# Design review: a minibinder against EthR

The target was the HTH-type transcriptional regulator EthR.

Target sequence: MLETRAFTDIGINDVARRAGLSRPSFYFYFPSKAAAVAALLGDMYQNVLRTAPWFDQHSGDPLTQLRSGIEHTATMWRARPRLMAAMLDAVHDDADVKSTWDDWLAEFEVRTAARVRADQAAGAARTDIDVEAMARVLVGVIFHAMEDDVRDLQAGRPPRPQLVTTVYDVWRHSLYQ

Starting binder: MNFLDLINNTLSPEYWAAYDEIEDAIEKMDPNSPDDQKRLLRLLDKLGDYVDDDPPSKKGYVFLAIILMMRFERKARQS

A model of the two together, with the target as the first chain:
């Protein structure tokens, strides 16, 4: 019996019908389950890149902007920890979702490196570092820390009270002093 | 789709409560049980009751329903 495939097809059809979408319209917007998840993740992270002052503002106090951005990210992920955990599960389980996620992490790395180079030119950031390598490590640090925090909340454990400060200190000491 | 708008404005608190109840139900389900498979499909259909008739709300519903199906399928792979 092809029960798993039949259940998945029935579920997709039911969801499309409930959303008022024909099957052709549904598959135009959501070519696959992976594509649907990837599209929302992409929108979410493009919005962060577009609106966070540290990523899009090459002026102003970088330390204040950095702390504020980390705090906002933690607040956003903590608002719906079970949803965030489910989206991260999709990243870990599905190669197409992971590929899209990795592309967006690379964009975060590029934007991080760009801000660091602007701050180096302004005399604010360290100049004795491999900027691309550091950006890659620091982006990894914040997303690992945010996932651990969300997994703790999903499991019913309290939020780590020094999460924001800890991530901020790692970034600050790595980039600015 | 704007994730912050989805969380804060597009879908109601009642929608999110129903979503959380489905998450709780999935944790207790046997994904290989035909009865539990049918129960999930009914819960996903009922989740649609909380969705306004506008494109952002419908897209939010599709996204969250897909996430719930993927979580249910994940449970099957781990059992």
């Amino acid at each position: 019996m092809l029960e798993t495939r039949a259940f998945t097809d029935i579920g997709i059809n039911d969801v499309a019908r409930r959303a008022g979408l024909s099957r052709p319209s549904f598959y135009f917007y959501f070519p696959s389950k992976a594509a649907a998840v990837a599209a929302l993740l992409g929108d979410m992270y493009q919005n962060v890149l577009r609106t966070a002052p540290w990523f899009d503002q090459h002026s102003g106090d970088p330390l204040t902007q950095l702390r504020s951005g980390i705090e906002h990210t933690a607040t956003m992920w903590r608002a719906r920890p079970r949803l965030m955990a489910a989206m991260l599960d999709a990243v870990h389980d599905d190669a197409d979702v992971k590929s899209t996620w990795d592309d967006w992490l690379a964009e975060f790395e590029v934007r991080t490196a760009a801000r660091v180079r602007a701050d180096q030119a302004a005399g604010a950031a360290r100049t004795d570092i491999d900027v691309e390598a550091m950006a890659r490590v620091l982006v990894g640090v914040i997303f690992h820390a945010m996932e651990d925090d969300v997994r703790d909340l999903q499991a019913g454990r309290p939020p780590r009270p020094q999460l924001v400060t800890t991530v901020y200190d790692v970034w600050r000491h790595s980039l600015y002093q | 789709m704007n994730f912050l708008d989805l969380i804060n404005n597009t879908l109601s608190p009642e929608y999110w409560a129903a979503y959380d109840e489905i998450e709780d139900a999935i944790e207790k389900m046997d994904p290989n049980s035909p009865d539990d498979q049918k129960r999930l499909l009914r819960l996903l259909d009922k989740l649609g009751d909380y969705v306004d008739d506008d494109p952002p709300s419908k897209k939010g519903y599709v996204f969250l329903a897909i996430i719930l199906m993927m979580r249910f399928e994940r449970k099957a792979r781990q059992s």

All structures and binding outcomes were computed, not measured.

## Round 1: L4F+K59I

The L4F+K59I variant showed improved predicted binding and became the baseline. In binder helix 1, L4 had touched only target M76, whereas phenylalanine also reached target D43, M44 and M84. Binder position 59 only grazed target F30 before and after. An aromatic ring among flexible methionines was therefore the likelier source of the gain.

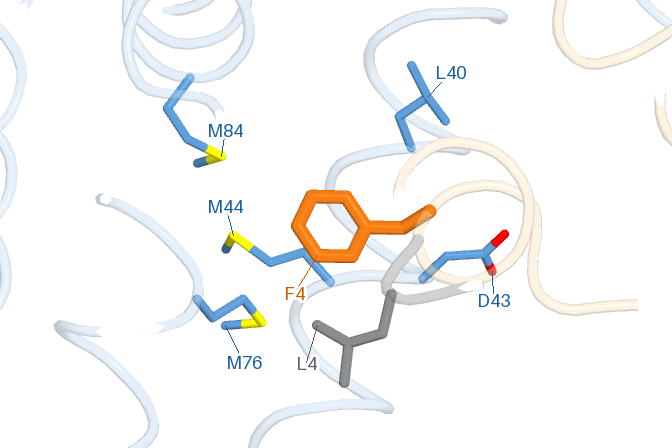
L4F near target D43, M44, M76 and M84, with the old binder overlaid on the new pose (old side chain gray, new orange, target blue). These views use one predicted model apiece and draw its polar contacts as dashes; the text follows the consensus of the predictions, so the two can differ.

## Round 2: V62R+F63H

The V62R+F63H variant was predicted to bind less tightly than the baseline and was dropped. In binder helix 4, V62 had nestled against target V15, F26 and F30, while arginine only skimmed target Y29 and F30. Binder H63 kept target A36 and L40 but traded F30 for A39. Losing the valine's nonpolar fit was a plausible cost.

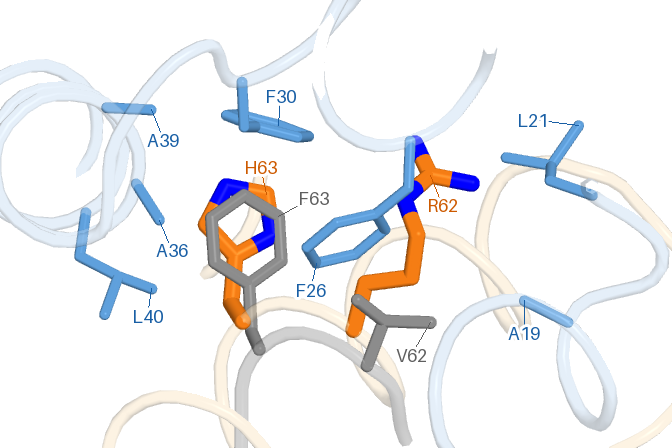
V62R+F63H near target F26, F30, A36, A39 and L40.

## Round 3: W16F+R74E

For W16F+R74E, predicted binding was far lower, and the baseline stood. Binder position 16 still rested on target R80. Binder R74, however, had formed salt bridges with target D89 and D93, and glutamate replaced them with a like charge beside D93, probably turning attraction into repulsion.

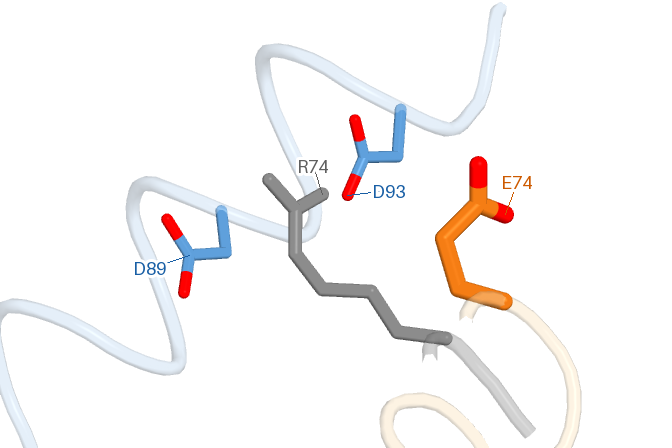
R74E near target D89 and D93.

## Round 4: K58E+L64F+A76R

According to the model, K58E+L64F+A76R decreased binding, so it was discarded. Binder positions 58 and 64 retained their respective target partners, A19 and L83, and the new arginine hydrogen-bonded to target T4. These local contacts did not explain the decline, although binder N2 and F4 lost touch with target D43.

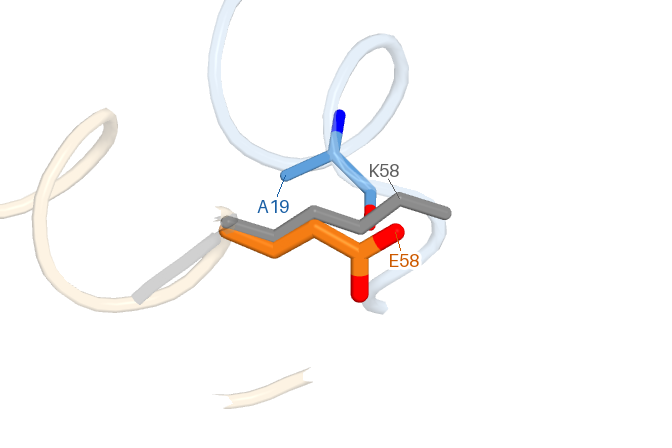
K58E beside target A19.

## Round 5: A65V+M70H

The A65V+M70H variant showed greatly reduced predicted binding and was not kept. Binder M70 had lain against target K33 and V37; histidine gave up both for a hydrogen bond to target D93, perhaps a poor exchange. Binder position 65 still met target V15, where the extra bulk may also have hurt.

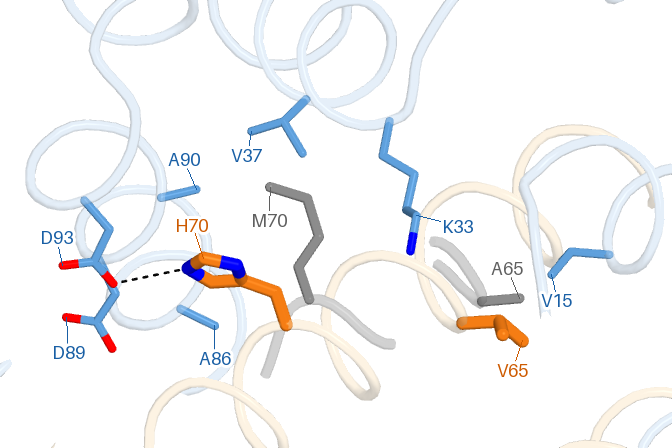
A65V+M70H near target V15, K33, V37 and D93.

## Round 6: F4Y+L40M+F72Y

The F4Y+L40M+F72Y variant was expected to bind about as tightly as the baseline, which stayed in place. Binder Y4 held target M44 and M76 but lost D43 and M84, while binder positions 40 and 72 remained on target F7. These conservative swaps apparently preserved enough of the packing.

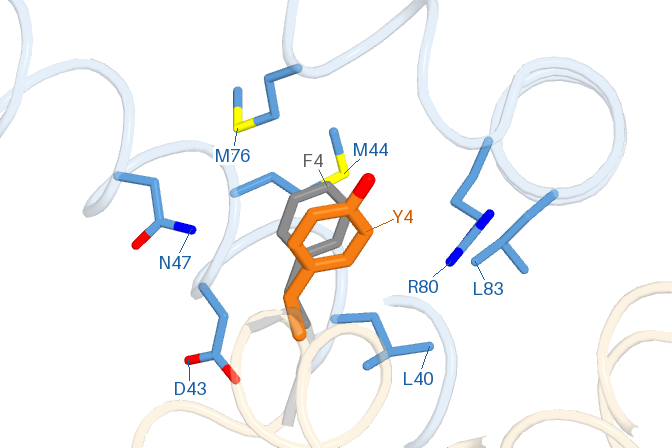
F4Y near target D43, M44 and M76.

## Round 7: D24Y+L41K

For D24Y+L41K, computed binding was lower, and neither mutation was retained. Binder D24's salt bridge with target R82 became a hydrogen bond and packing from tyrosine. At binder position 41, lysine left target F7 for I10. Either the lost charge pair or the lost nonpolar contact could have been responsible.

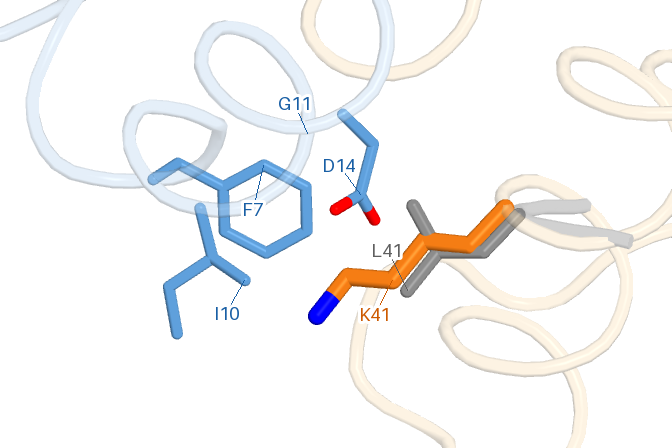
L41K near target F7, I10, G11 and D14.

## Round 8: D45F+M69F

In the model, D45F+M69F increased binding, and both mutations joined the baseline. Binder F45 gave up a salt bridge with target R18 but kept the backbone hydrogen bond and lay across target D14, V15 and R18. Binder F69 added target F7, T8 and V15 to methionine's contacts with G11 and I12. Both rings may have covered this target helix better, with its glycine leaving room for bulk.

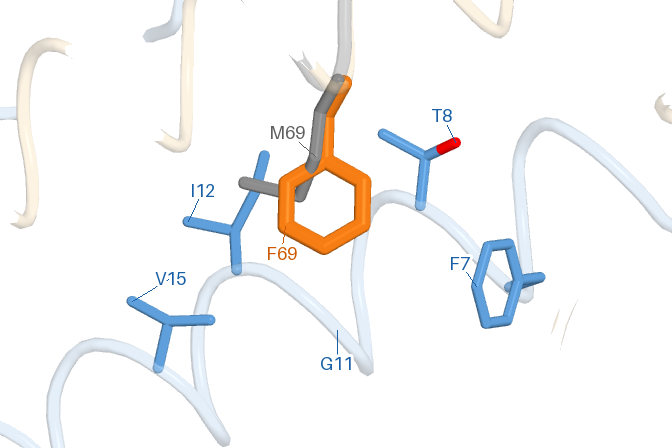
M69F near target F7, T8, G11, I12 and V15.

## Round 9: N8F+F63R+I66V

The N8F+F63R+I66V variant showed improved computed binding and became the baseline. Binder N8 had only brushed target R80, whereas phenylalanine settled on target A79. Binder R63 kept target F30, A36 and L40 and added A39, suggesting that arginine's long chain could replace a ring here. Binder V66 preserved contacts with target I12, F30, K33 and A36. No single mutation could be credited.

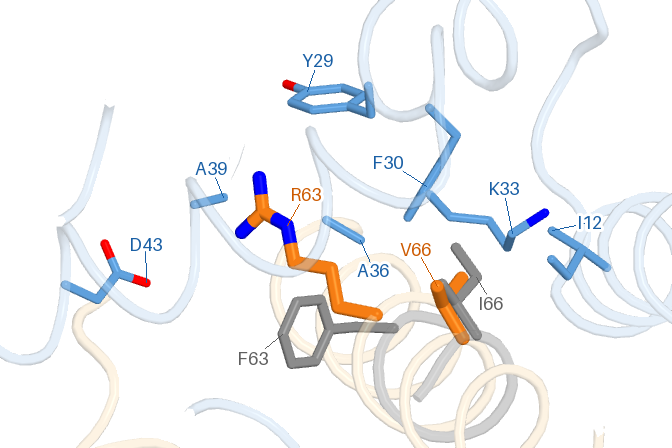
F63R+I66V near target I12, F30, K33, A36 and A39.

## Round 10: Y19E+K58I

The modelled Y19E+K58I complex was about as tight as the baseline and did not replace it. Binder position 19 lost a marginal contact with target L83, and binder I58 added target L21 while keeping A19. Neither change appeared to matter much.

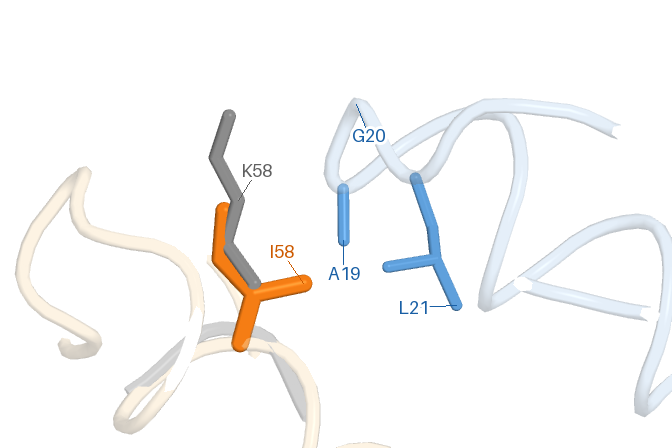
K58I near target A19, G20 and L21.

## Round 11: Q37N+F69M

For Q37N+F69M, predicted binding was lower, so the baseline held. Binder N37 still touched target F7, and binder M69 reached the same target residues as the ring had. Those partners left the decline unexplained, though binder P31 and N32 lost hydrogen bonds to target T4.

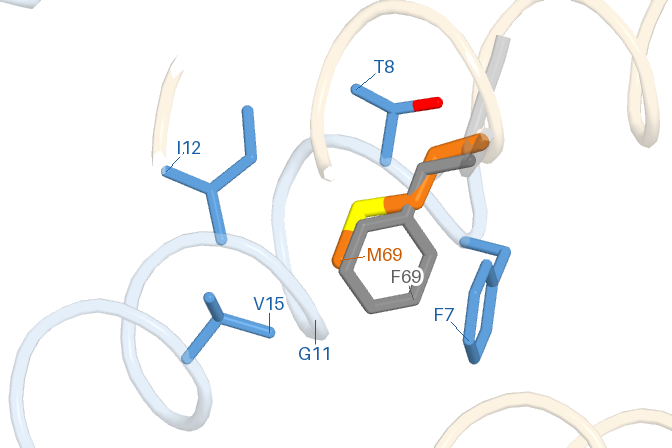
F69M near target F7, T8, G11, I12 and V15.

## Round 12: D5E+I7D+A65I

According to the model, D5E+I7D+A65I decreased binding, and it was set aside. Binder position 5 had no stable contact either way. Binder I7 had leaned on target R80, whereas aspartate only grazed the similarly acidic target D43. Binder I65 met target V15 more fully than alanine had, but its bulk may have disturbed nearby packing.

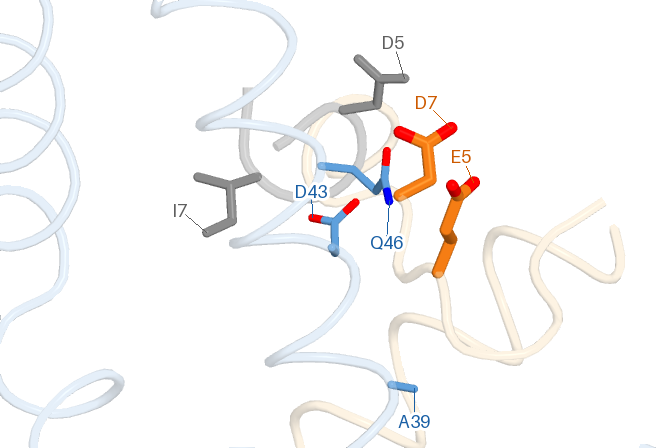
D5E+I7D near target A39, D43 and Q46, with the old binder overlaid on the new pose.

## Round 13: N2H+Y19Q+D49Y

The N2H+Y19Q+D49Y variant showed sharply reduced predicted binding and was dropped. Binder positions 2 and 19 had only faint contacts to lose, but D49Y removed a salt bridge with target R18. The pose shifted, and binder F45 lost its backbone hydrogen bond to that arginine, suggesting that it had served as an anchor.

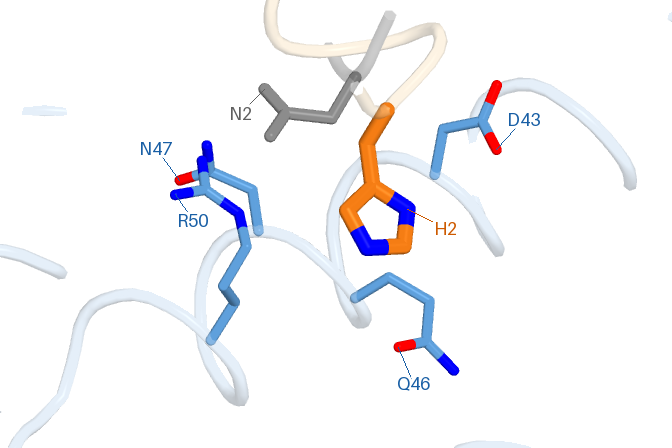
N2H near target D43, Q46, N47 and R50.

## Round 14: I59Q+R74N

The I59Q+R74N variant was predicted to bind less tightly than the baseline and was not adopted. Binder position 59 stayed on target Y29, while the short, neutral N74 lost arginine's contact with target D89 and its salt bridge with D93. As in round 3, this acidic patch seemed to prefer a positive partner.

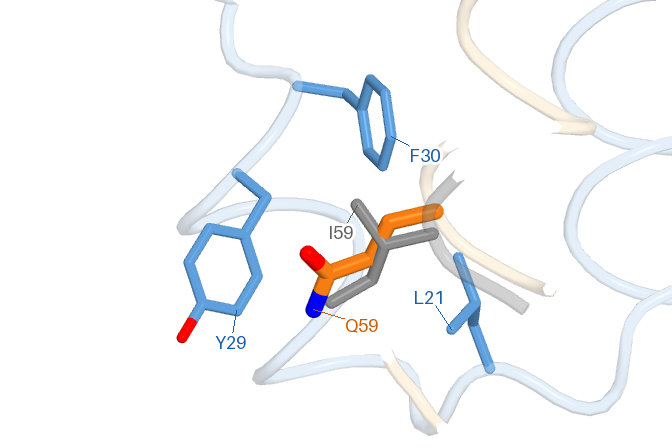
I59Q near target L21, Y29 and F30.

## Round 15: F3Y+E23P

For F3Y+E23P, predicted binding was roughly steady, leaving the baseline unchanged. Binder F3 had contacted target L40, D43, M44, L83, M84 and M87; tyrosine made only a backbone hydrogen bond to target D43. Binder P23 still touched target R82 but lacked glutamate's salt bridge. The contacts did not explain why these losses cost so little, though binder N2 and F4 regained target D43.

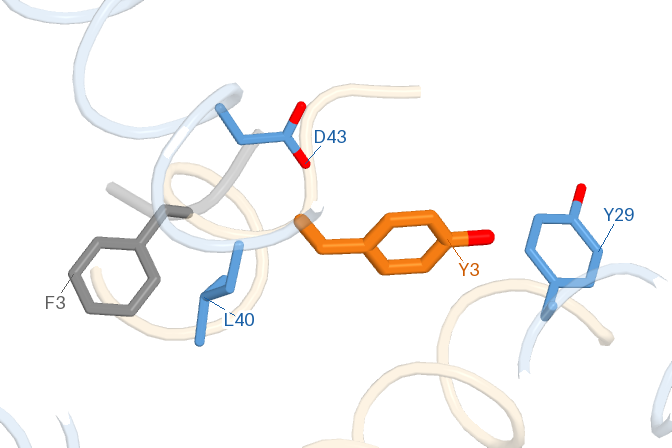
F3Y near target Y29, L40 and D43, with the old binder overlaid on the new pose.

## Round 16: F8Y+Q37N+K58R

In the model, F8Y+Q37N+K58R greatly decreased binding, so it was discarded. All three positions kept their partners, while binder Y8 added target M76 and binder R58 hydrogen-bonded to the backbone of target A19. Elsewhere, binder E23 lost its salt bridge with target R82, and binder P31 its hydrogen bond to target T4. The size of the drop remained unexplained.

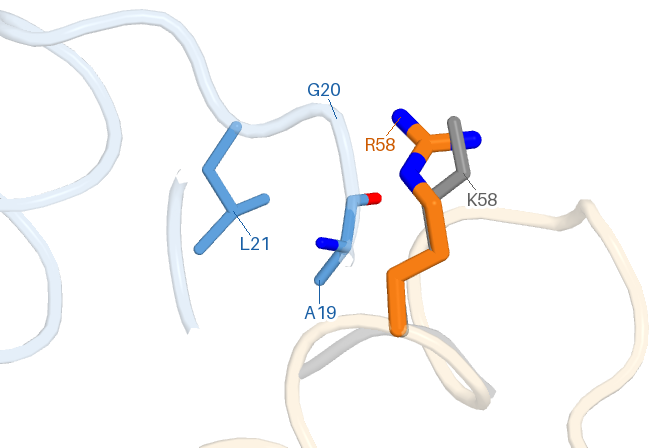
K58R near target A19, G20 and L21.

## Final design

The best design came from round 9 and carried L4F+N8F+D45F+K59I+F63R+I66V+M69F. It was predicted to bind far better than the start, with a confidently modelled interface.

Final binder: MNFFDLIFNTLSPEYWAAYDEIEDAIEKMDPNSPDDQKRLLRLLFKLGDYVDDDPPSKIGYVRLAVILFMRFERKARQS

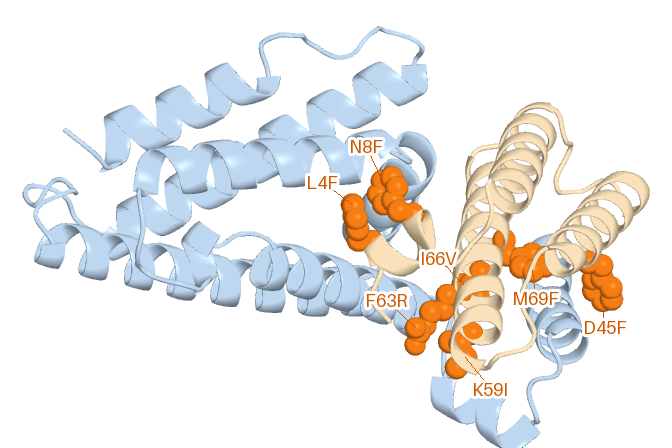
The final complex, with the target pale blue, the binder pale orange and side chains that differ from the start as orange spheres.

## What EthR wants from a binder

The predictions favored broad nonpolar packing supported by salt bridges, although no mutation was tested alone. Favored designs placed aromatic rings at binder position 4 against target M76, position 8 against target A79, and positions 45 and 69 along the target helix spanning F7 to R18. Along binder helix 4, they kept nonpolar side chains at 62, 66 and 70 against target F30, K33, A36 and V37, while position 63 accommodated phenylalanine or arginine. They also paired acids at binder 24 and 49 with target R82 and R18, respectively, and arginine at binder 74 with target D93.

The predictions disfavored mutation sets that broke those charge pairs, put polar residues at binder 7, 41, 62 or 70, enlarged binder A65 or included Q37N. Not every salt bridge was needed, as those at binder 23 and 45 were lost without a net predicted cost, and a new hydrogen bond was no guarantee of tighter predicted binding.